Researcher: How does a small protein hold a surface that combines an oily, aromatic patch with a strand whose backbone needs hydrogen-bond partners? That is the problem on Fusarium metacaspase-1, and the candidate is a 70-residue minibinder.

Target: MNSFNLHGPNDSVIERAQDEYCHGYTSMINQVPLISKAVIVCIHYFNTRGELRSHNASGIATFLQQVYGCPAENIIILSDMYSRPTSQPTKRAILQSMNWLFSGSLPGDRLFFYSSGHGQPDKPIFPVDFKEAGFITEADIEAIMAQKLQQGVITTVMTDYFASAQSAASWFDYRYLGCYGE

Starting binder: MSPDLRYALELSLKMLDLILKMRGYGPDVIVEVEVEVDEENKKYTVRIRFYDKNGEQLIKFVAVVQGIQR

The two are predicted to dock like this:
Amino acid sequence: MNSFNLHGPNDSVIERAQDEYCHGYTSMINQVPLISKAVIVCIHYFNTRGELRSHNASGIATFLQQVYGCPAENIIILSDMYSRPTSQPTKRAILQSMNWLFSGSLPGDRLFFYSSGHGQPDKPIFPVDFKEAGFITEADIEAIMAQKLQQGVITTVMTDYFASAQSAASWFDYRYLGCYGE
Amino acid sequence: MSPDLRYALELSLKMLDLILKMRGYGPDVIVEVEVEVDEENKKYTVRIRFYDKNGEQLIKFVAVVQGIQR
């Protein structure tokens, strides 16, 4: 699979030559903000009545690399599409990835978190093991950010959760759990 | 428009476009976009809701872009 390689040696040689030749190099640097670290969570809930499809964690990772220059080694993907146990989007793994994401940042860093799965406004992430481990709430996310983030760091937290009367009626009713509200 | 708000909107809209393509939603999907701006805390919330042609809500996409002030 083609990887986005903004930090490759060949790319840096080309950029240095352009910098030495053209004063416009500063405007090139400022055209696209760099995302320094990312976590992508995509949960399918295979073999359940609430199974979801049409996720593409690798597509989002490619987008971040190609458009926002995020180094591939700084992207954590948690998805039950993979067989590796350390890739499973359990509550513990997701919270650990958020601690990693929000730690060690410097002023001006831009951080990116994306999750897709089931959710509700106050608990936007249903981990793959939610029946045993519970949910991740908006307050849980805010607490980690308050503990770990330094001043001047810009975070993006994107929660993409599904609401469907068909899936909600059979597994948990999204209409009654706030999927239609703020 | 502040640079941070522009970043929040551009990133959110690019992600919206990517999600729509990945999921194959057709032209009869209704998309609502709501933007909440809190300049005091440098917090920008973009809420996007998807509905089918019968008005039933399909998904909710929430992007919170925030600069830390403290």

Modeller: All structures and outcomes here are computed, not measured. The binder's first helix lays Tyr7, Leu11, Met15 and Leu18 over a target patch that includes Phe63, Tyr68 and Phe112. Its third strand pairs with the target's backbone between Gly152 and Ala163.

Researcher: With the start as the running best, what does L11F do?

Modeller: It is expected to reduce affinity. In the binder's helix, Leu11 nestles against the target's Phe63, Tyr68, Phe112, Thr156 and Met158. Phenylalanine trades Phe63 and Met158 for Ile35 and Leu64. The binder shifts, its Met15 leaves target Tyr114, and its Lys60 loses a backbone hydrogen bond to target Tyr161. The ring seems too bulky to fit without disturbing the rest.

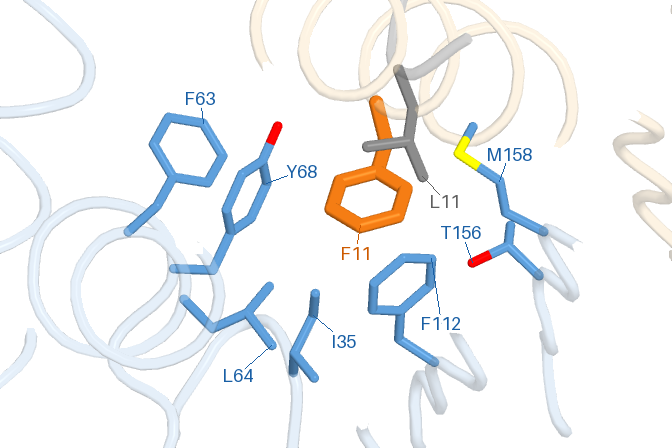
L11F, with the old side chain gray, the new one orange and target residues blue, including Phe63, Tyr68 and Phe112. The close-ups each come from a single predicted structure, whose polar contacts are dashed; the text counts only contacts that most of the models share.

Researcher: And M22N, further along the helix?

Modeller: It scores level with the start, which stays. Both side chains touch target Asn56, although the pose moves, so methionine's greasy length appears dispensable.

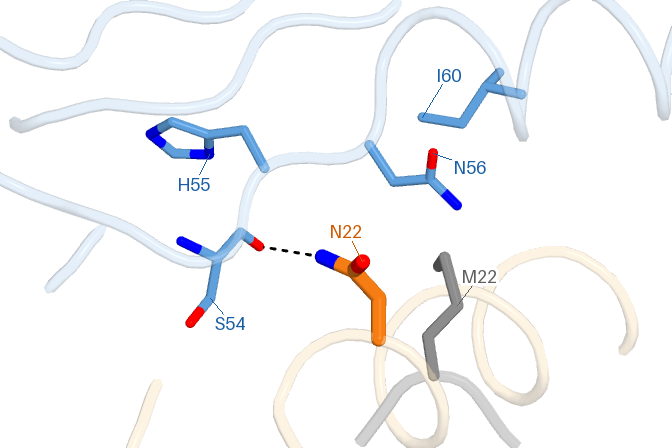
M22N beside the target's His55, Asn56 and Ile60.

Researcher: What about M15Y?

Modeller: This mutant is a far poorer predicted binder. Met15 reaches from the helix in among the target's Ile60, Phe63, Phe112, Tyr114 and Met158. With tyrosine, no reliable placement emerges. Probably a flexible chain fits where a rigid ring with a polar tip cannot.

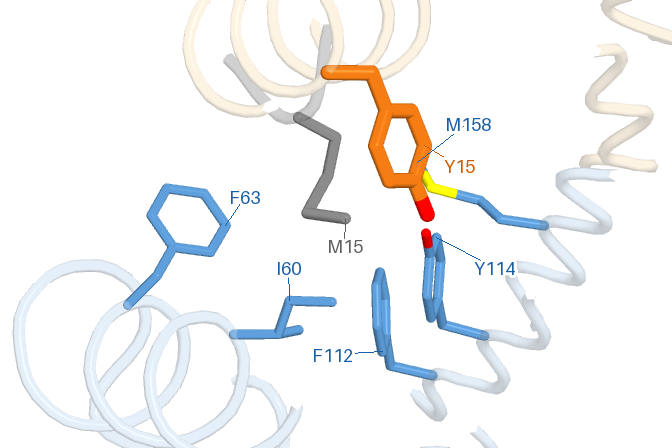
M15Y laid onto the earlier pose, among the target's Ile60, Phe63, Phe112, Tyr114 and Met158.

Researcher: How does Q66T fare, on the third strand?

Modeller: Predicted affinity is essentially unchanged. Threonine keeps the backbone pairing with target Thr155 but drops a further hydrogen bond to it. The pose shifts and binder Ile68 leaves target Gln150, apparently at little cost.

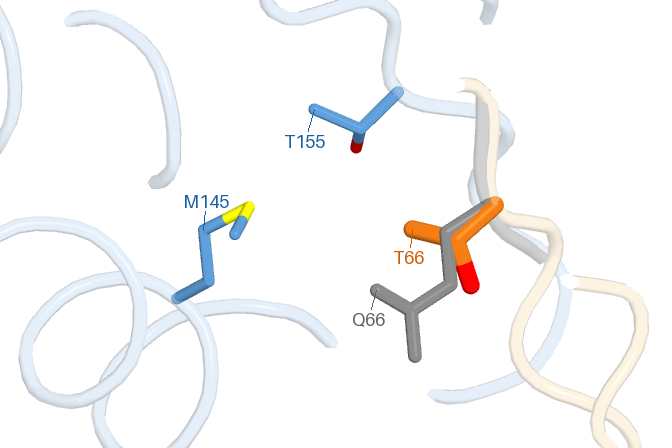
Q66T near the target's Met145 and Thr155.

Researcher: And L11E/V65I together?

Modeller: The pair scores far below the start. Leu11 sits in the aromatic patch and Val65 lies against target Thr156, but the mutant cannot be placed with confidence. Burying glutamate's charge is the likely trouble, though neither substitution is tested alone.

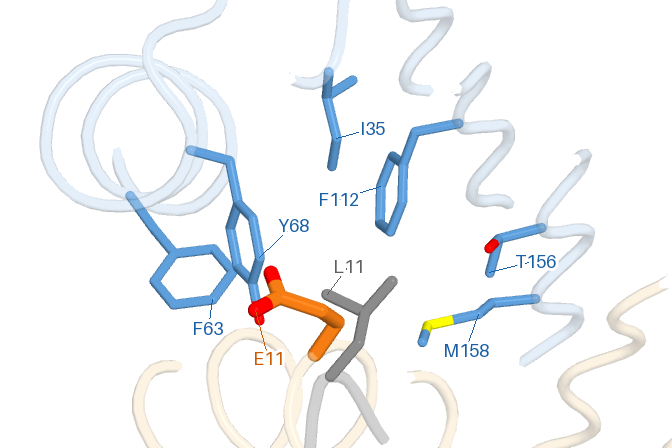
L11E laid onto the earlier pose, near the target's Phe63, Tyr68 and Phe112.

Researcher: What does Q66S give?

Modeller: A comparable predicted binder, so the start remains the running best. Serine preserves the backbone pairing with target Thr155 and hydrogen-bonds to it through the side chain, while binder Ile68 again loses target Gln150.

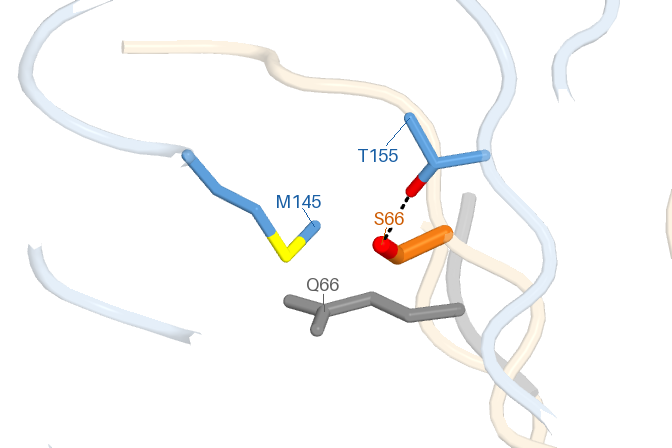
Q66S with the target's Met145 and Thr155.

Researcher: What happens with F61L?

Modeller: It is expected to enhance affinity and becomes the running best. On the binder's strand, Phe61 meets the target's Tyr114, Met158 and Asp160. Leucine gives up Tyr114, while binder Ile68 gains side-chain contact with target Val153. A smaller hydrophobic group may let the strand settle more comfortably.

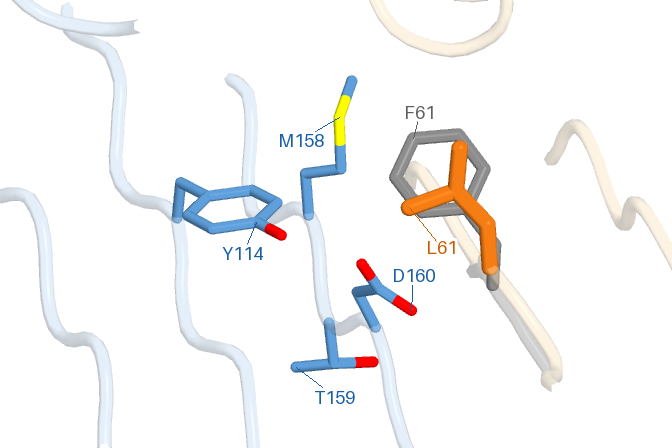
F61L among the target's Tyr114, Met158 and Asp160.

Researcher: Keeping Leu61, what about G67R?

Modeller: That scores above the running best and is carried forward. Gly67, near the strand's end, only grazes the target's Val153 and Ile154, whereas arginine rests against Gly152 and Ile154. It also brings a positive charge near target Arg110, so the added packing presumably outweighs any repulsion.

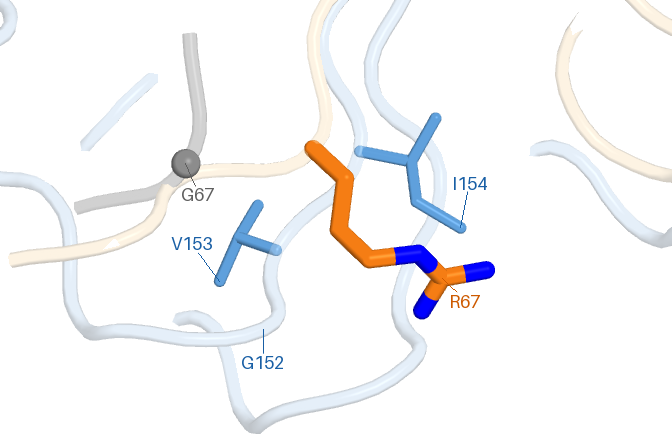
G67R beside the target's Gly152, Val153 and Ile154.

Researcher: And Q57E on that background?

Modeller: No real change is predicted, and it is not kept. Gln57, in a binder loop, just brushes target Ala163, and glutamate finds no lasting partner. Binder Ile19 loses target His55 without evident penalty.

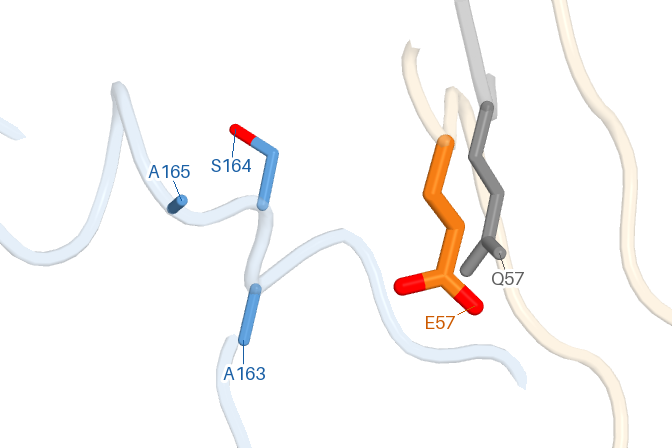
Q57E near the target's Ala163, Ser164 and Ala165.

Researcher: How does I68L compare?

Modeller: It scores about the same, so Ile68 stays. Leucine retains the packing against the target's Leu149, Gln150 and Gln151 and the backbone bonds to Gly152 and Val153, giving up side-chain contact with Val153. Either isomer seems to serve at this end of the strand.

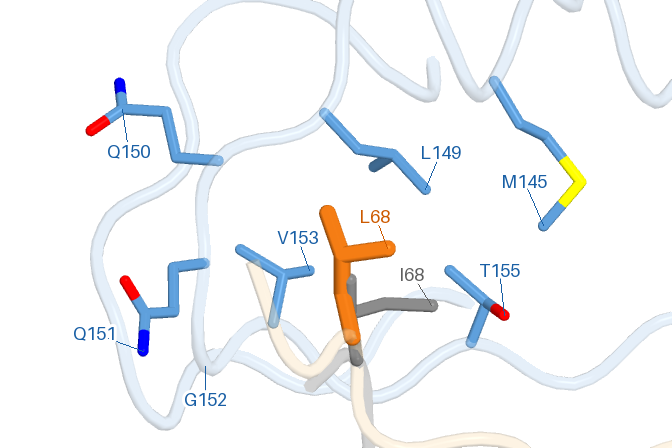
I68L with target residues including Leu149, Gln150, Gln151 and Val153.

Researcher: What about V64Y?

Modeller: Expected affinity holds steady, and valine stays. Both residues pair with the backbone of target Val157. Tyrosine adds a hydrogen bond to target Glu138 as the pose moves, but such a bond may gain little in competition with water.

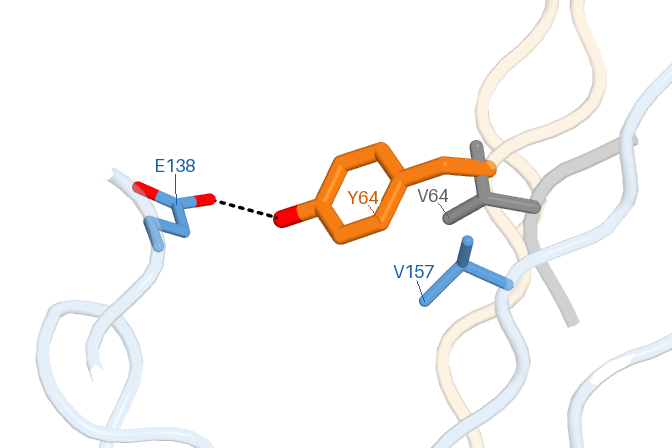
V64Y with the target's Glu138 and Val157.

Researcher: And the strand pair I59G/V62D?

Modeller: This is a better predicted binder and the new running best. Binder position 59 only skims the target before and after, and Asp62 keeps valine's backbone bond to target Thr159. In the helix, Ile19 exchanges target His55 for Asp160, and Met22 loses the target's Gly59. These contacts do not clearly explain the gain, and neither substitution can be credited alone.

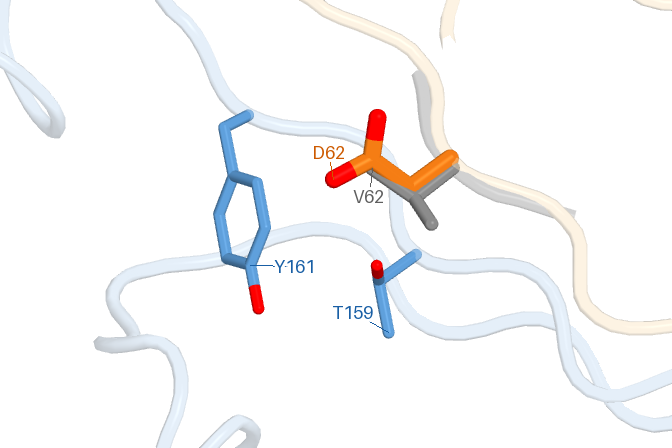
V62D beside the target's Thr159 and Tyr161.

Researcher: From there, what does D62Y/V65N do?

Modeller: It scores on a par with the running best and is set aside. Tyr62 keeps the backbone bond to target Thr159 and leans on target Tyr161. Asn65 touches target Thr156, as valine does, and adds a hydrogen bond. The extra contacts bring no net predicted benefit.

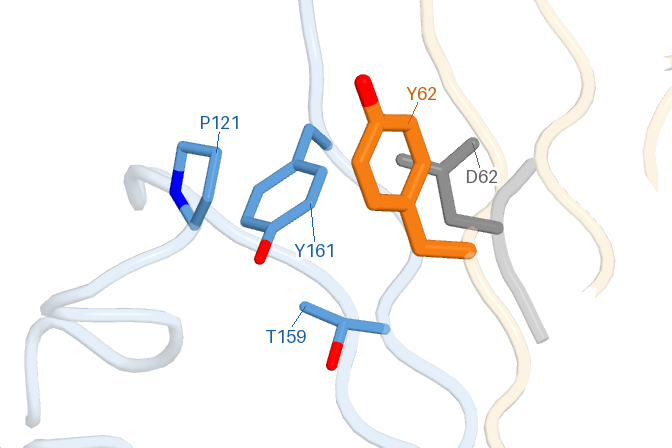
D62Y near the target's Pro121, Thr159 and Tyr161.

Researcher: And Q66K?

Modeller: It is expected to leave affinity much as it is, so glutamine stays. Lysine reaches target Met145 in a shifted pose, and the backbone bond to Thr155 persists. As with threonine and serine, the backbone seems to be what matters here.

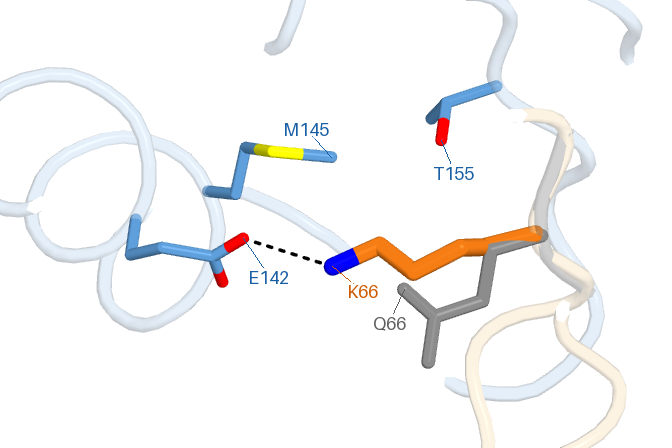
Q66K with the target's Glu142, Met145 and Thr155.

Researcher: What about L61K?

Modeller: The mutant scores below the running best. Leu61 touches the target's Met158 and Asp160, but lysine keeps only Asp160, with no salt bridge, and the binder shifts. Losing the hydrophobic contact and placing a charge beside the oily patch probably account for it.

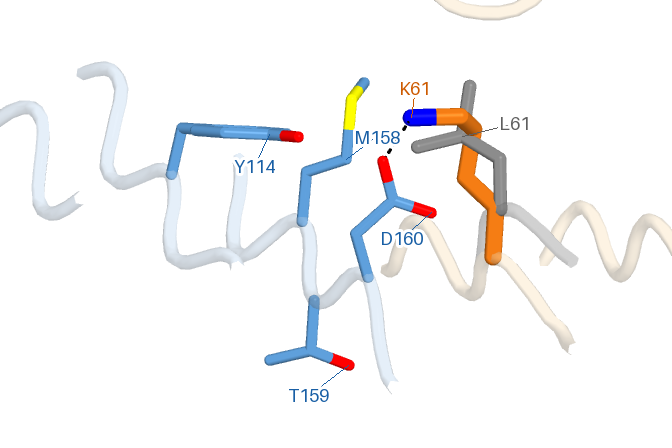
L61K among the target's Tyr114, Met158 and Asp160.

Researcher: Which design ranks highest overall?

Modeller: The one carrying I59G/F61L/V62D/G67R. It scores far above the start, and its interface is predicted with confidence.

Final binder: MSPDLRYALELSLKMLDLILKMRGYGPDVIVEVEVEVDEENKKYTVRIRFYDKNGEQLGKLDAVVQRIQR

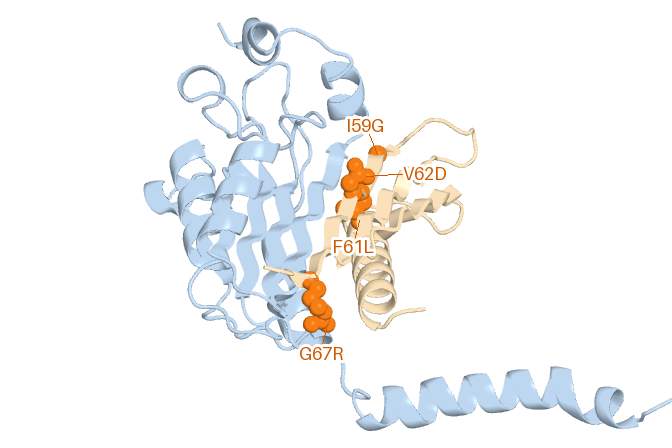
The final complex, with the target pale blue, the binder pale orange and side chains that differ from the start as orange spheres.

Researcher: So what does this target want from a binder?

Modeller: The predictions favor a hydrophobic helix face beside a paired strand. On the binder's helix, Leu11 and Met15 suit the aromatic patch, and replacing either with a ring is disfavored, as probably is a charge at 11. Tyr7 and Leu18 extend that face, and Arg23 forms a salt bridge with target Asp160, though none of those is varied.

On the binder's strand, the even positions from 58 to 68 supply backbone hydrogen bonds, and 62, 64 and 66 tolerate different side chains. Position 61 favors leucine over phenylalanine or lysine, 67 favors arginine over glycine, and 68 accepts isoleucine or leucine. Gly59 and Asp62 are supported only as a pair. The predictions argue for preserving the backbone pairing, expecting little from extra side-chain hydrogen bonds along the strand, and avoiding added bulk or charge in the hydrophobic center.